Recognition of a DNA-binding protein by an antibody Fv

The target is a DNA-binding protein, and the binder is an antibody Fv. None of the binders described here has been made or assayed: structures and effects on binding are all computed.

Target sequence: MSEILTPKEVQKKYDWSYMTWYRKREECLVSPYKDAIVMESQRRCHVKAKRFEEFLEWKSQQIYNEQFGLV

Starting design: VH: EVQLVESGGGLVQPGGSLRLSCAASGFTLSRVLIHWVRQAPGKGLEWVASIFPKDSYTSYADSVKGRFTISADTSKNTAYLQMNSLRAEDTAVYYCARSPEIDEDYGYPPNPFVFYYWGQGTLVTVSS VL: DIQMTQSPSSLSASVGDRVTITCRASQSIYNRLAWYQQKPGKAPKLLIYSASTLQSGVPSRFSGSRSGTDFTLTISSLQPEDFATYYCQQTGIDPPTFGQGTKVEIK

Computed backbone of the complex, before any changes:
Amino acid sequence: MSEILTPKEVQKKYDWSYMTWYRKREECLVSPYKDAIVMESQRRCHVKAKRFEEFLEWKSQQIYNEQFGLV
Amino acid sequence: EVQLVESGGGLVQPGGSLRLSCAASGFTLSRVLIHWVRQAPGKGLEWVASIFPKDSYTSYADSVKGRFTISADTSKNTAYLQMNSLRAEDTAVYYCARSPEIDEDYGYPPNPFVFYYWGQGTLVTVSS
Amino acid sequence: DIQMTQSPSSLSASVGDRVTITCRASQSIYNRLAWYQQKPGKAPKLLIYSASTLQSGVPSRFSGSRSGTDFTLTISSLQPEDFATYYCQQTGIDPPTFGQGTKVEIK
């Protein structure tokens, strides 16, 4: 059972501004990990913490691969 | 009524500086992003910079990083674009534009990079 | 950066014609696309955001649609006031980028 976070809890966990959270959410929504972002309504969502951390690790690996030419 | 009014454009030599202003009325800057978007004569639109004063967030296009600085003075309800080391390719009409109001409590707020309101533009000409 | 490719670059049409302008993103942007109208000497005006949502005050003859990374602006019955240049913009991934524009001329 995965921990569920609100957007504000995500911001606190990672020490992110709203704009940093916004950018990460948008990147996540166009990634294979988009299911980390769960719509509760038109205005509310929650975040599956483990899945979102998998997204962040995946994104970090892509940056590493591009920097060293492994893609 | 929401209004944005740009000023500070003019003719400047390469290497020179200008400061553009975007005076806002009908809303407060604290809950929106302000953007600068430019359009070279006869050309398309290019995003230049953004500011969200509440977060102290700024971002810049690669073409202007290190030369331009976006800022805001919320007490004057005005955003600024300080343009240094100007080049001929910076010649353009500069528009300021505004996002929808940002409600940080929503998980899906309106998109801050949709430009709902635009000023009339101010022309910057960089020519020797 | 995400490239936005508009087609056509220009078109001529008669009043009453159905006009279609397309915009292709170089990678997935989901529905994060806006359309703007710009008349000569004026600032751009927002028509559509989120691919298909009409901005308040925009006539219902304008509509937007998405198929994958292909986006379409449709004017169902062209009016004389629709002479303008139209731009798409992706709104999801930094930096925001625009298509090169489509000029619509009335015959």

Numbering runs sequentially along each chain. Binder residues are marked VH or VL, and unmarked residues belong to the target.

The starting design sits against a largely helical surface. VH Leu33, VH Phe52 and VH Tyr57 surround Met19, while VH Asp55 hydrogen-bonds to the backbone of Tyr18 and Met19. The long CDR-H3 covers Tyr18 and Tyr22 and reaches the loop bearing Arg43. Salt bridges join VH Asp105 to Lys8, VL Arg32 to Glu26 and VL Asp94 to Arg23. Each mutant is built on, and compared with, the best design so far, called the working design.

1. VH D55P+E104W+D105L+Y108H is predicted to be strongly deleterious. The changes remove the CDR-H2 carboxylate that binds the target backbone and, in CDR-H3, the glutamate against Tyr18, the salt bridge to Lys8 and a well-packed tyrosine. The mutant cannot be placed reliably on the target, and the damage cannot be assigned to any one change. The starting design is retained.

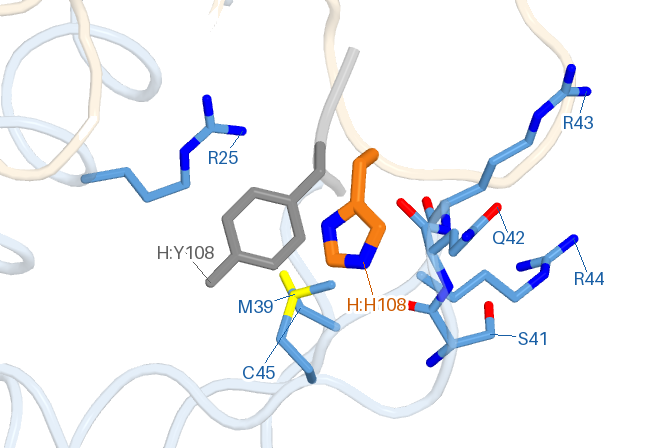
VH Y108H laid onto the earlier pose near Arg25, Met39 and Arg43, with the old side chain gray, the new one orange and target residues blue. Throughout, dashed lines are the polar contacts of just the one model drawn; the description keeps to bonds found in a majority of the models.

2. VH Y108A + VL R32P lowers predicted affinity and is discarded. VH Tyr108 lies against Arg25, Leu29, Ile37, Met39 and Cys45; alanine instead settles along Arg43 to Cys45 and makes a backbone hydrogen bond with Arg43. In CDR-L1, proline only grazes Glu26, the former partner of VL Arg32. The lost salt bridge is a plausible cost, though the changes are not separated.

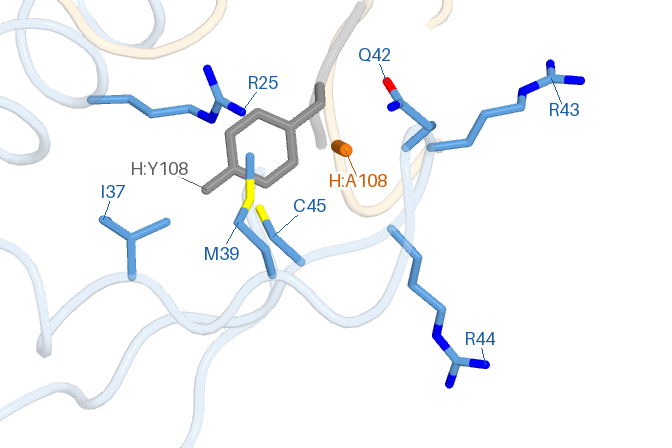
VH Y108A with Arg25, Met39, Arg43 and Cys45.

3. With VH S59A + VL S28R, predicted binding is weaker, and the working design stands. VH position 59, in CDR-H2, makes no lasting contact with either side chain. In CDR-L1, a serine that skims Val30 becomes an arginine close to Lys34, so repulsion between positive charges may contribute. VH Phe113 also loses its packing with Tyr22.

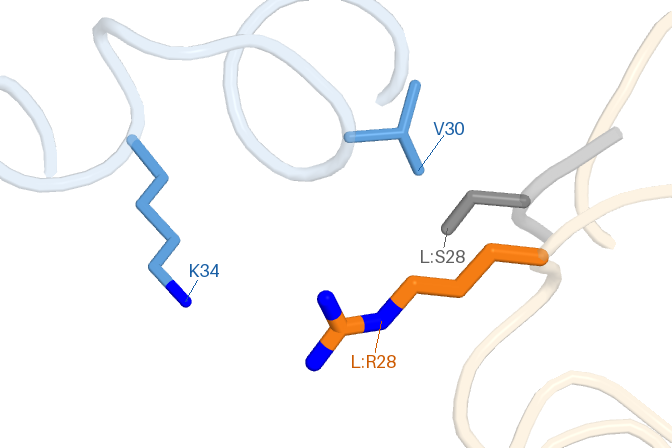
VL S28R with Val30 and Lys34.

4. VH F52D + VL G92P is predicted to be deleterious and is dropped. A carboxylate is a poor substitute for the CDR-H2 ring against nonpolar Met19, and proline restricts the CDR-L3 backbone where glycine lies near Glu26. Either could be responsible, but the model gives no dependable arrangement in which to check.

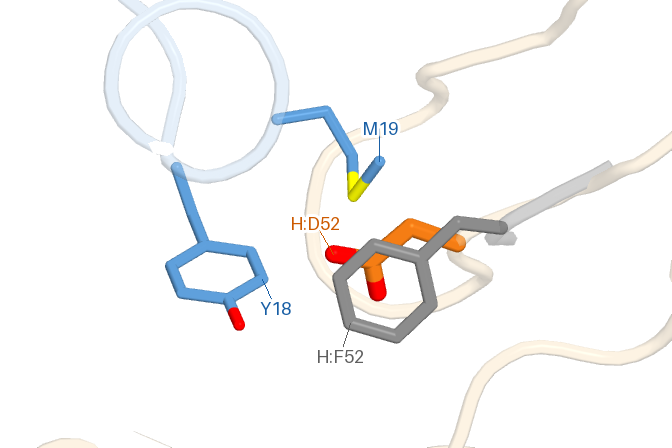
VH F52D with Tyr18 and Met19.

5. VH Y108F + VL Y30G is predicted to be neutral and is not adopted. Phenylalanine keeps the tyrosine's packing partners and adds a backbone hydrogen bond with Arg43, suggesting that the hydroxyl is dispensable. At VL position 30, in CDR-L1, tyrosine and glycine alike make only marginal contact with Val30.

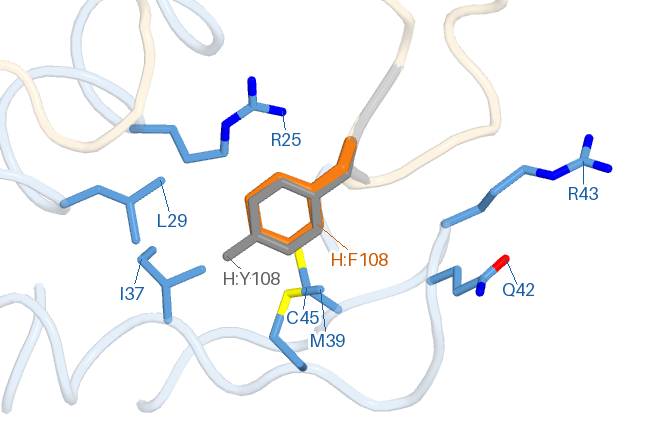
VH Y108F with Arg25, Leu29, Ile37 and Met39.

6. VH Y106L + VL G92A leaves predicted affinity about the same, so the working design is unaltered. Leucine in CDR-H3 still rests against Arg43 but cannot form the tyrosine's hydrogen bond, which therefore seems to matter little. The alanine in CDR-L3 merely brushes Glu26, as glycine does.

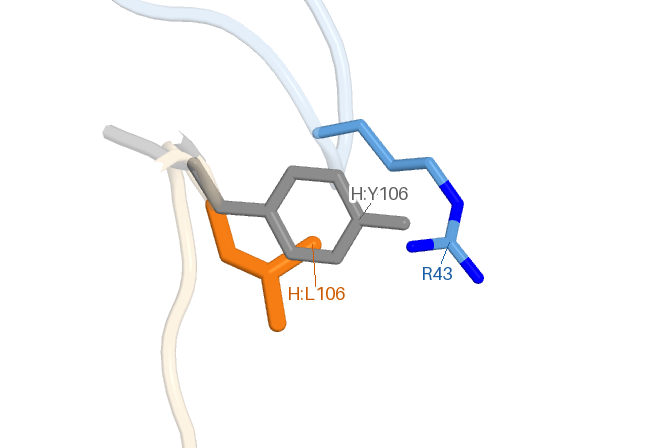
VH Y106L with Arg43.

7. Predicted binding is much weaker for VL R32E+D94K, which is rejected. Both changes reverse a charge in a salt bridge: the CDR-L1 glutamate would face Glu26, and the CDR-L3 lysine would face Arg23. No trustworthy complex emerges. Exchanging attraction for repulsion is the likely cause, although the share of each site is unknown.

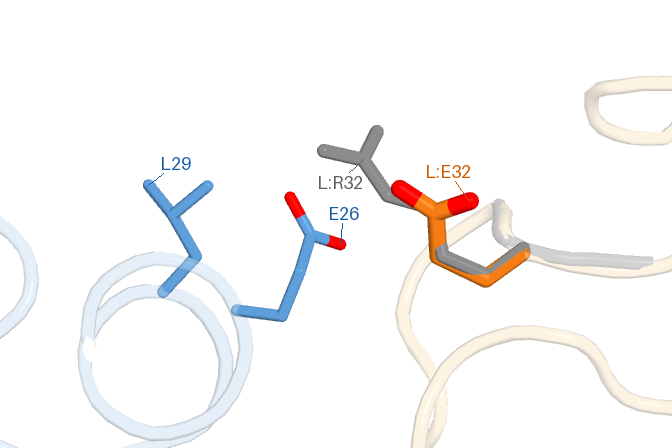
VL R32E laid onto the earlier pose, with Glu26 and Leu29.

8. VH G107D+F113L, both in CDR-H3, is predicted to be neutral and is not carried forward. Aspartate preserves the glycine's backbone hydrogen bond to Arg25 and meets Pro7 and Arg44, but gives up the backbone bond with Arg43. Leucine loses the phenylalanine's hold on Met19 and Tyr22, while VH Pro112 picks up Met19. Gains and losses may cancel.

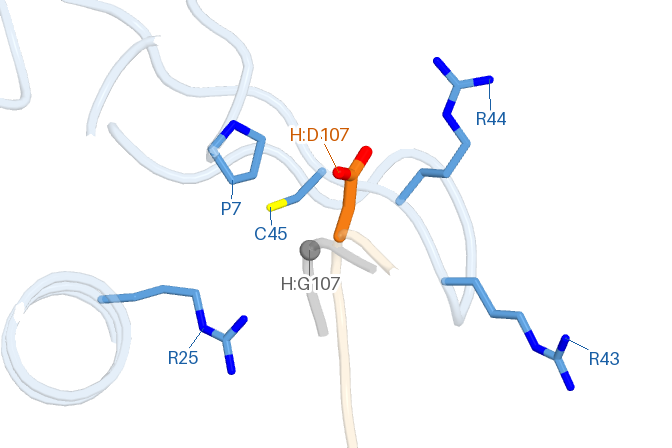
VH G107D with Pro7, Arg25, Arg43 and Arg44.

9. VH Y108G+N111S is predicted to be beneficial and becomes the working design. Serine keeps the asparagine's hydrogen bond to Tyr22, whereas glycine surrenders the tyrosine's extensive packing. The contacts of CDR-H3 rearrange: VH Tyr106 moves from Arg43 to Arg44, and the backbone of VH Pro109 bonds to Arg25. Glycine may let the loop settle more comfortably, but the contacts alone do not explain the gain.

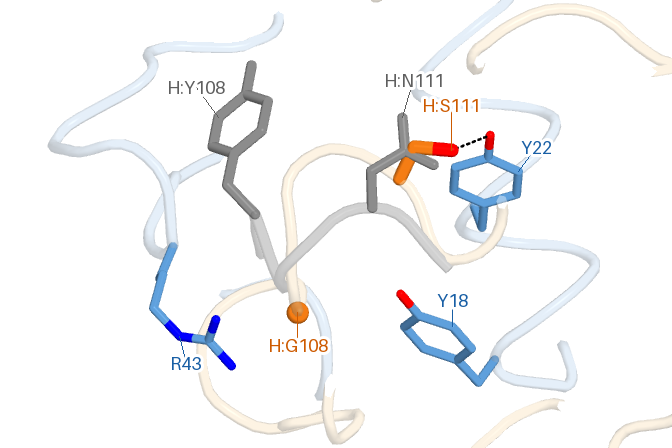
VH Y108G+N111S with Tyr18, Tyr22 and Arg43, the old binder laid onto the new pose.

10. VH P109I + VL Y30I raises predicted affinity, and both changes are kept. In CDR-H3, isoleucine gives up the proline's backbone bond to Arg25 and lightly touches Gln42. In CDR-L1, where the tyrosine now lies against Leu29, isoleucine covers both Leu29 and Val30, a natural match for this aliphatic patch. VL Ile93 also gains contact with Glu26. Neither change can be credited alone.

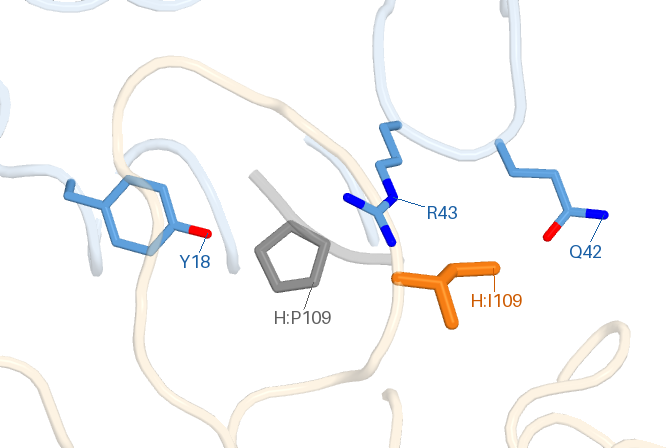
VH P109I with Tyr18, Gln42 and Arg43.

11. For VH F52Y+D55E+Y106V + VL D94E, predicted binding is stronger, making this the working design. In CDR-H2, VH Tyr52 stays against Met19, while the longer VH Glu55 keeps the backbone bonds to Tyr18 and Met19, adds a hydrogen bond to Ser17 and leans on Tyr18. VH Val106 largely withdraws from Arg43 and Arg44. VL Glu94 preserves the Arg23 salt bridge, and VL Gly92 gains a backbone bond to Tyr22. The richer hydrogen bonding may underlie the joint gain.

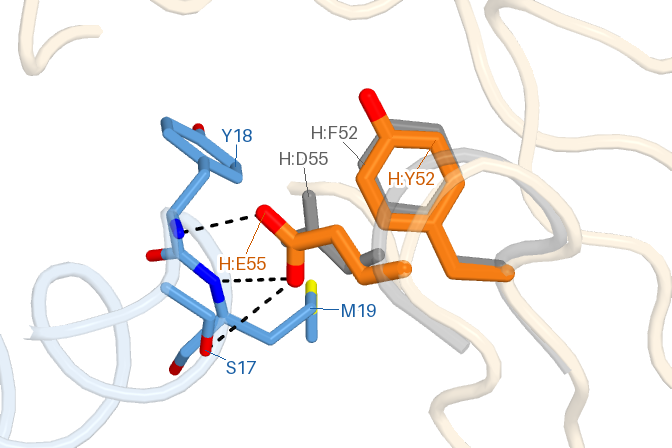
VH D55E+F52Y with Ser17, Tyr18 and Met19.

12. VH E55Y+G108D+S111R + VL G92S sharply lowers predicted affinity and is set aside. VH Tyr55 touches Ser17 and Tyr18 but makes none of the glutamate's hydrogen bonds. VH Arg111 and VL Ser92 both lose their predecessors' bonds to Tyr22, and VH Asp108, like the glycine, has only glancing contact with Arg25. Losing polar anchors at two sites probably outweighs a regained salt bridge between VH Asp105 and Lys8.

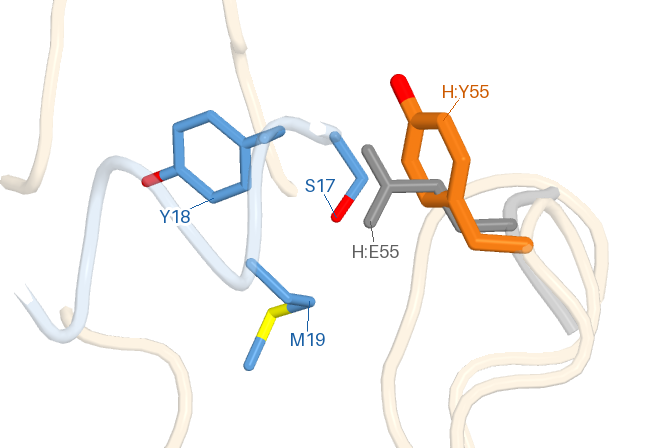
VH E55Y with Ser17, Tyr18 and Met19.

13. VH I109F + VL S50N+G92A+I93A is predicted to be deleterious, and the working design stays. In that design VH Ile109 lies against Gln42 and bonds to Arg43 through its backbone; phenylalanine trades these for packing with Arg25, Met39 and Arg43. In CDR-L3, VL Ala92 keeps the Tyr22 bond, but VL Ala93 loses the isoleucine's contacts with Glu26 and Glu27, a possible cost. VL position 50, in CDR-L2, remains off the interface.

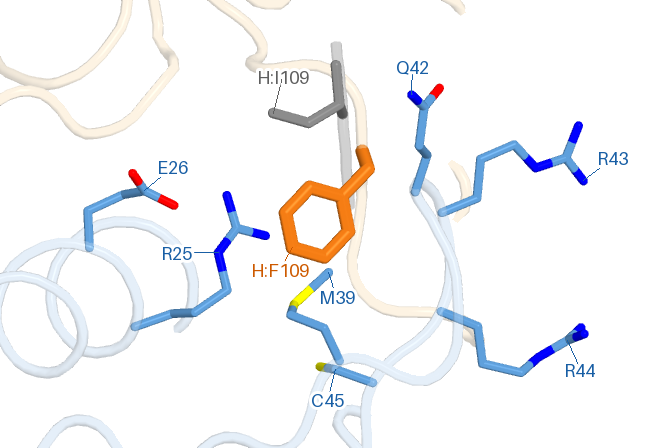
VH I109F with Arg25, Met39, Gln42 and Arg43.

14. VH V106L+G108Y+I109G + VL E94D leaves predicted binding essentially unchanged and is not taken up. VH Gly109 loses the isoleucine's contacts, but VH Tyr108 now covers Met39, Gln42 and Arg43, and VH Leu106 also reaches Arg43. The shorter VL Asp94 no longer holds Arg23. The added packing may offset these losses, which suggests that this part of CDR-H3 has more than one workable arrangement.

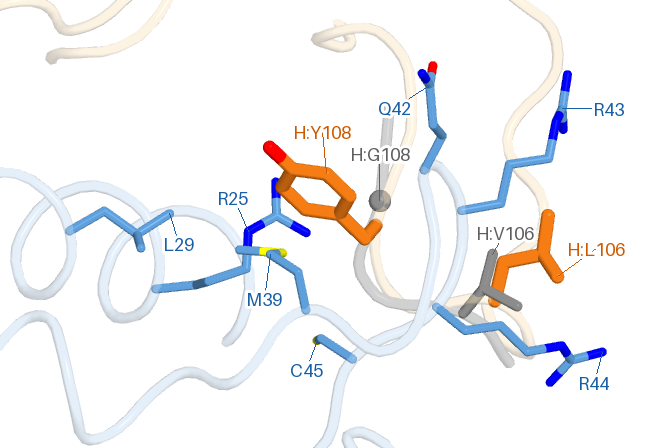
VH G108Y+V106L with Met39, Gln42 and Arg43.

15. Predicted affinity is lower for VH D103Q+V106S+G107P + VL N31L, which is not retained. In CDR-H3, VH Ser106 bonds to the backbone of Arg43, and VH Pro107 lies along Arg43 to Cys45 but forfeits the glycine's bond to Arg25. VH position 103 and VL position 31 are peripheral before and after. VH Glu104 loses its salt bridge to Lys8, and VL Ile30 leaves Val30, perhaps because a stiffer loop seats the Fv differently.

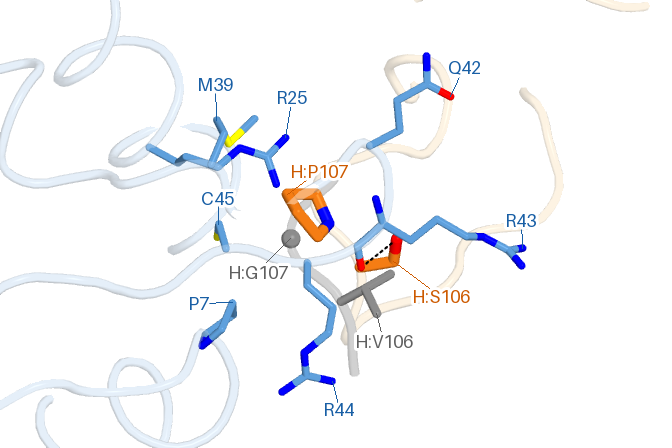
VH G107P+V106S with Arg25, Arg43, Arg44 and Cys45.

16. VH E55S+E104L is predicted to be strongly deleterious and is discarded. Serine, apparently too short, loses the CDR-H2 glutamate's hold on Ser17, Tyr18 and Met19. Leucine in CDR-H3 still meets Tyr18 but cannot pair with Lys8. The Fv shifts and VH Tyr52 parts from Met19, suggesting that one or both carboxylates help to position it.

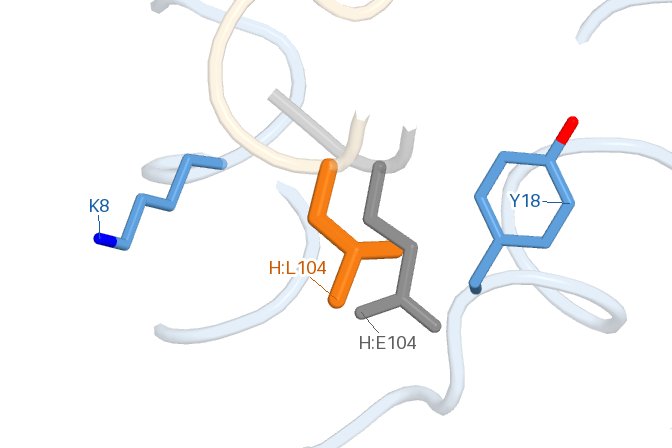
VH E104L with Lys8 and Tyr18.

The best design overall is mutant 11, which carries VH F52Y+D55E+Y106V+Y108G+P109I+N111S + VL Y30I+D94E. Its predicted binding is much stronger than that of the starting design, although confidence in the modelled interface is only moderate.

Final design: VH: EVQLVESGGGLVQPGGSLRLSCAASGFTLSRVLIHWVRQAPGKGLEWVASIYPKESYTSYADSVKGRFTISADTSKNTAYLQMNSLRAEDTAVYYCARSPEIDEDVGGIPSPFVFYYWGQGTLVTVSS VL: DIQMTQSPSSLSASVGDRVTITCRASQSIINRLAWYQQKPGKAPKLLIYSASTLQSGVPSRFSGSRSGTDFTLTISSLQPEDFATYYCQQTGIEPPTFGQGTKVEIK

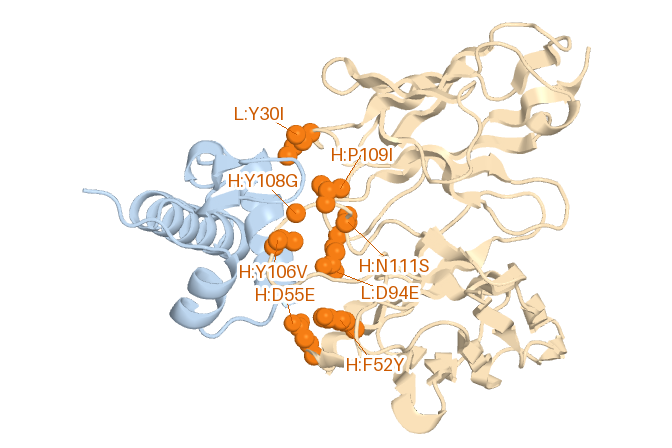
The whole final complex, with the target pale blue, the binder pale orange and side chains that differ from the start as orange spheres.

The predictions favor a binder anchored on the target's stretch from Ser17 to Glu27, though no change is examined alone. They favor a carboxylate at VH 55, glutamate in the best design, to accept hydrogen bonds from Ser17 and the backbone of Tyr18 and Met19. Met19 suits a nonpolar surround, formed by VH Leu33 and aromatic rings at VH 52 and VH 57. Tyr22 takes hydrogen bonds from a small polar side chain at VH 111 and from the CDR-L3 backbone. Around this core, the preferred partners are acids at VH 104 and VL 94 for Lys8 and Arg23, arginine at VL 32 for Glu26, and isoleucines at VL 30 and VL 93 for the neighboring helix surface. VH 106 to 109 is more permissive, with glycine at VH 108 beside isoleucine at VH 109 as one favored arrangement.

The predictions argue against removing the VH 55 carboxylate, reversing the VL salt-bridge charges, and placing a positive charge near Lys34 or an acid against Met19. Prolines at VH 55, VH 107, VL 32 and VL 92 are also best avoided, since each appears only in a mutant with weaker predicted binding.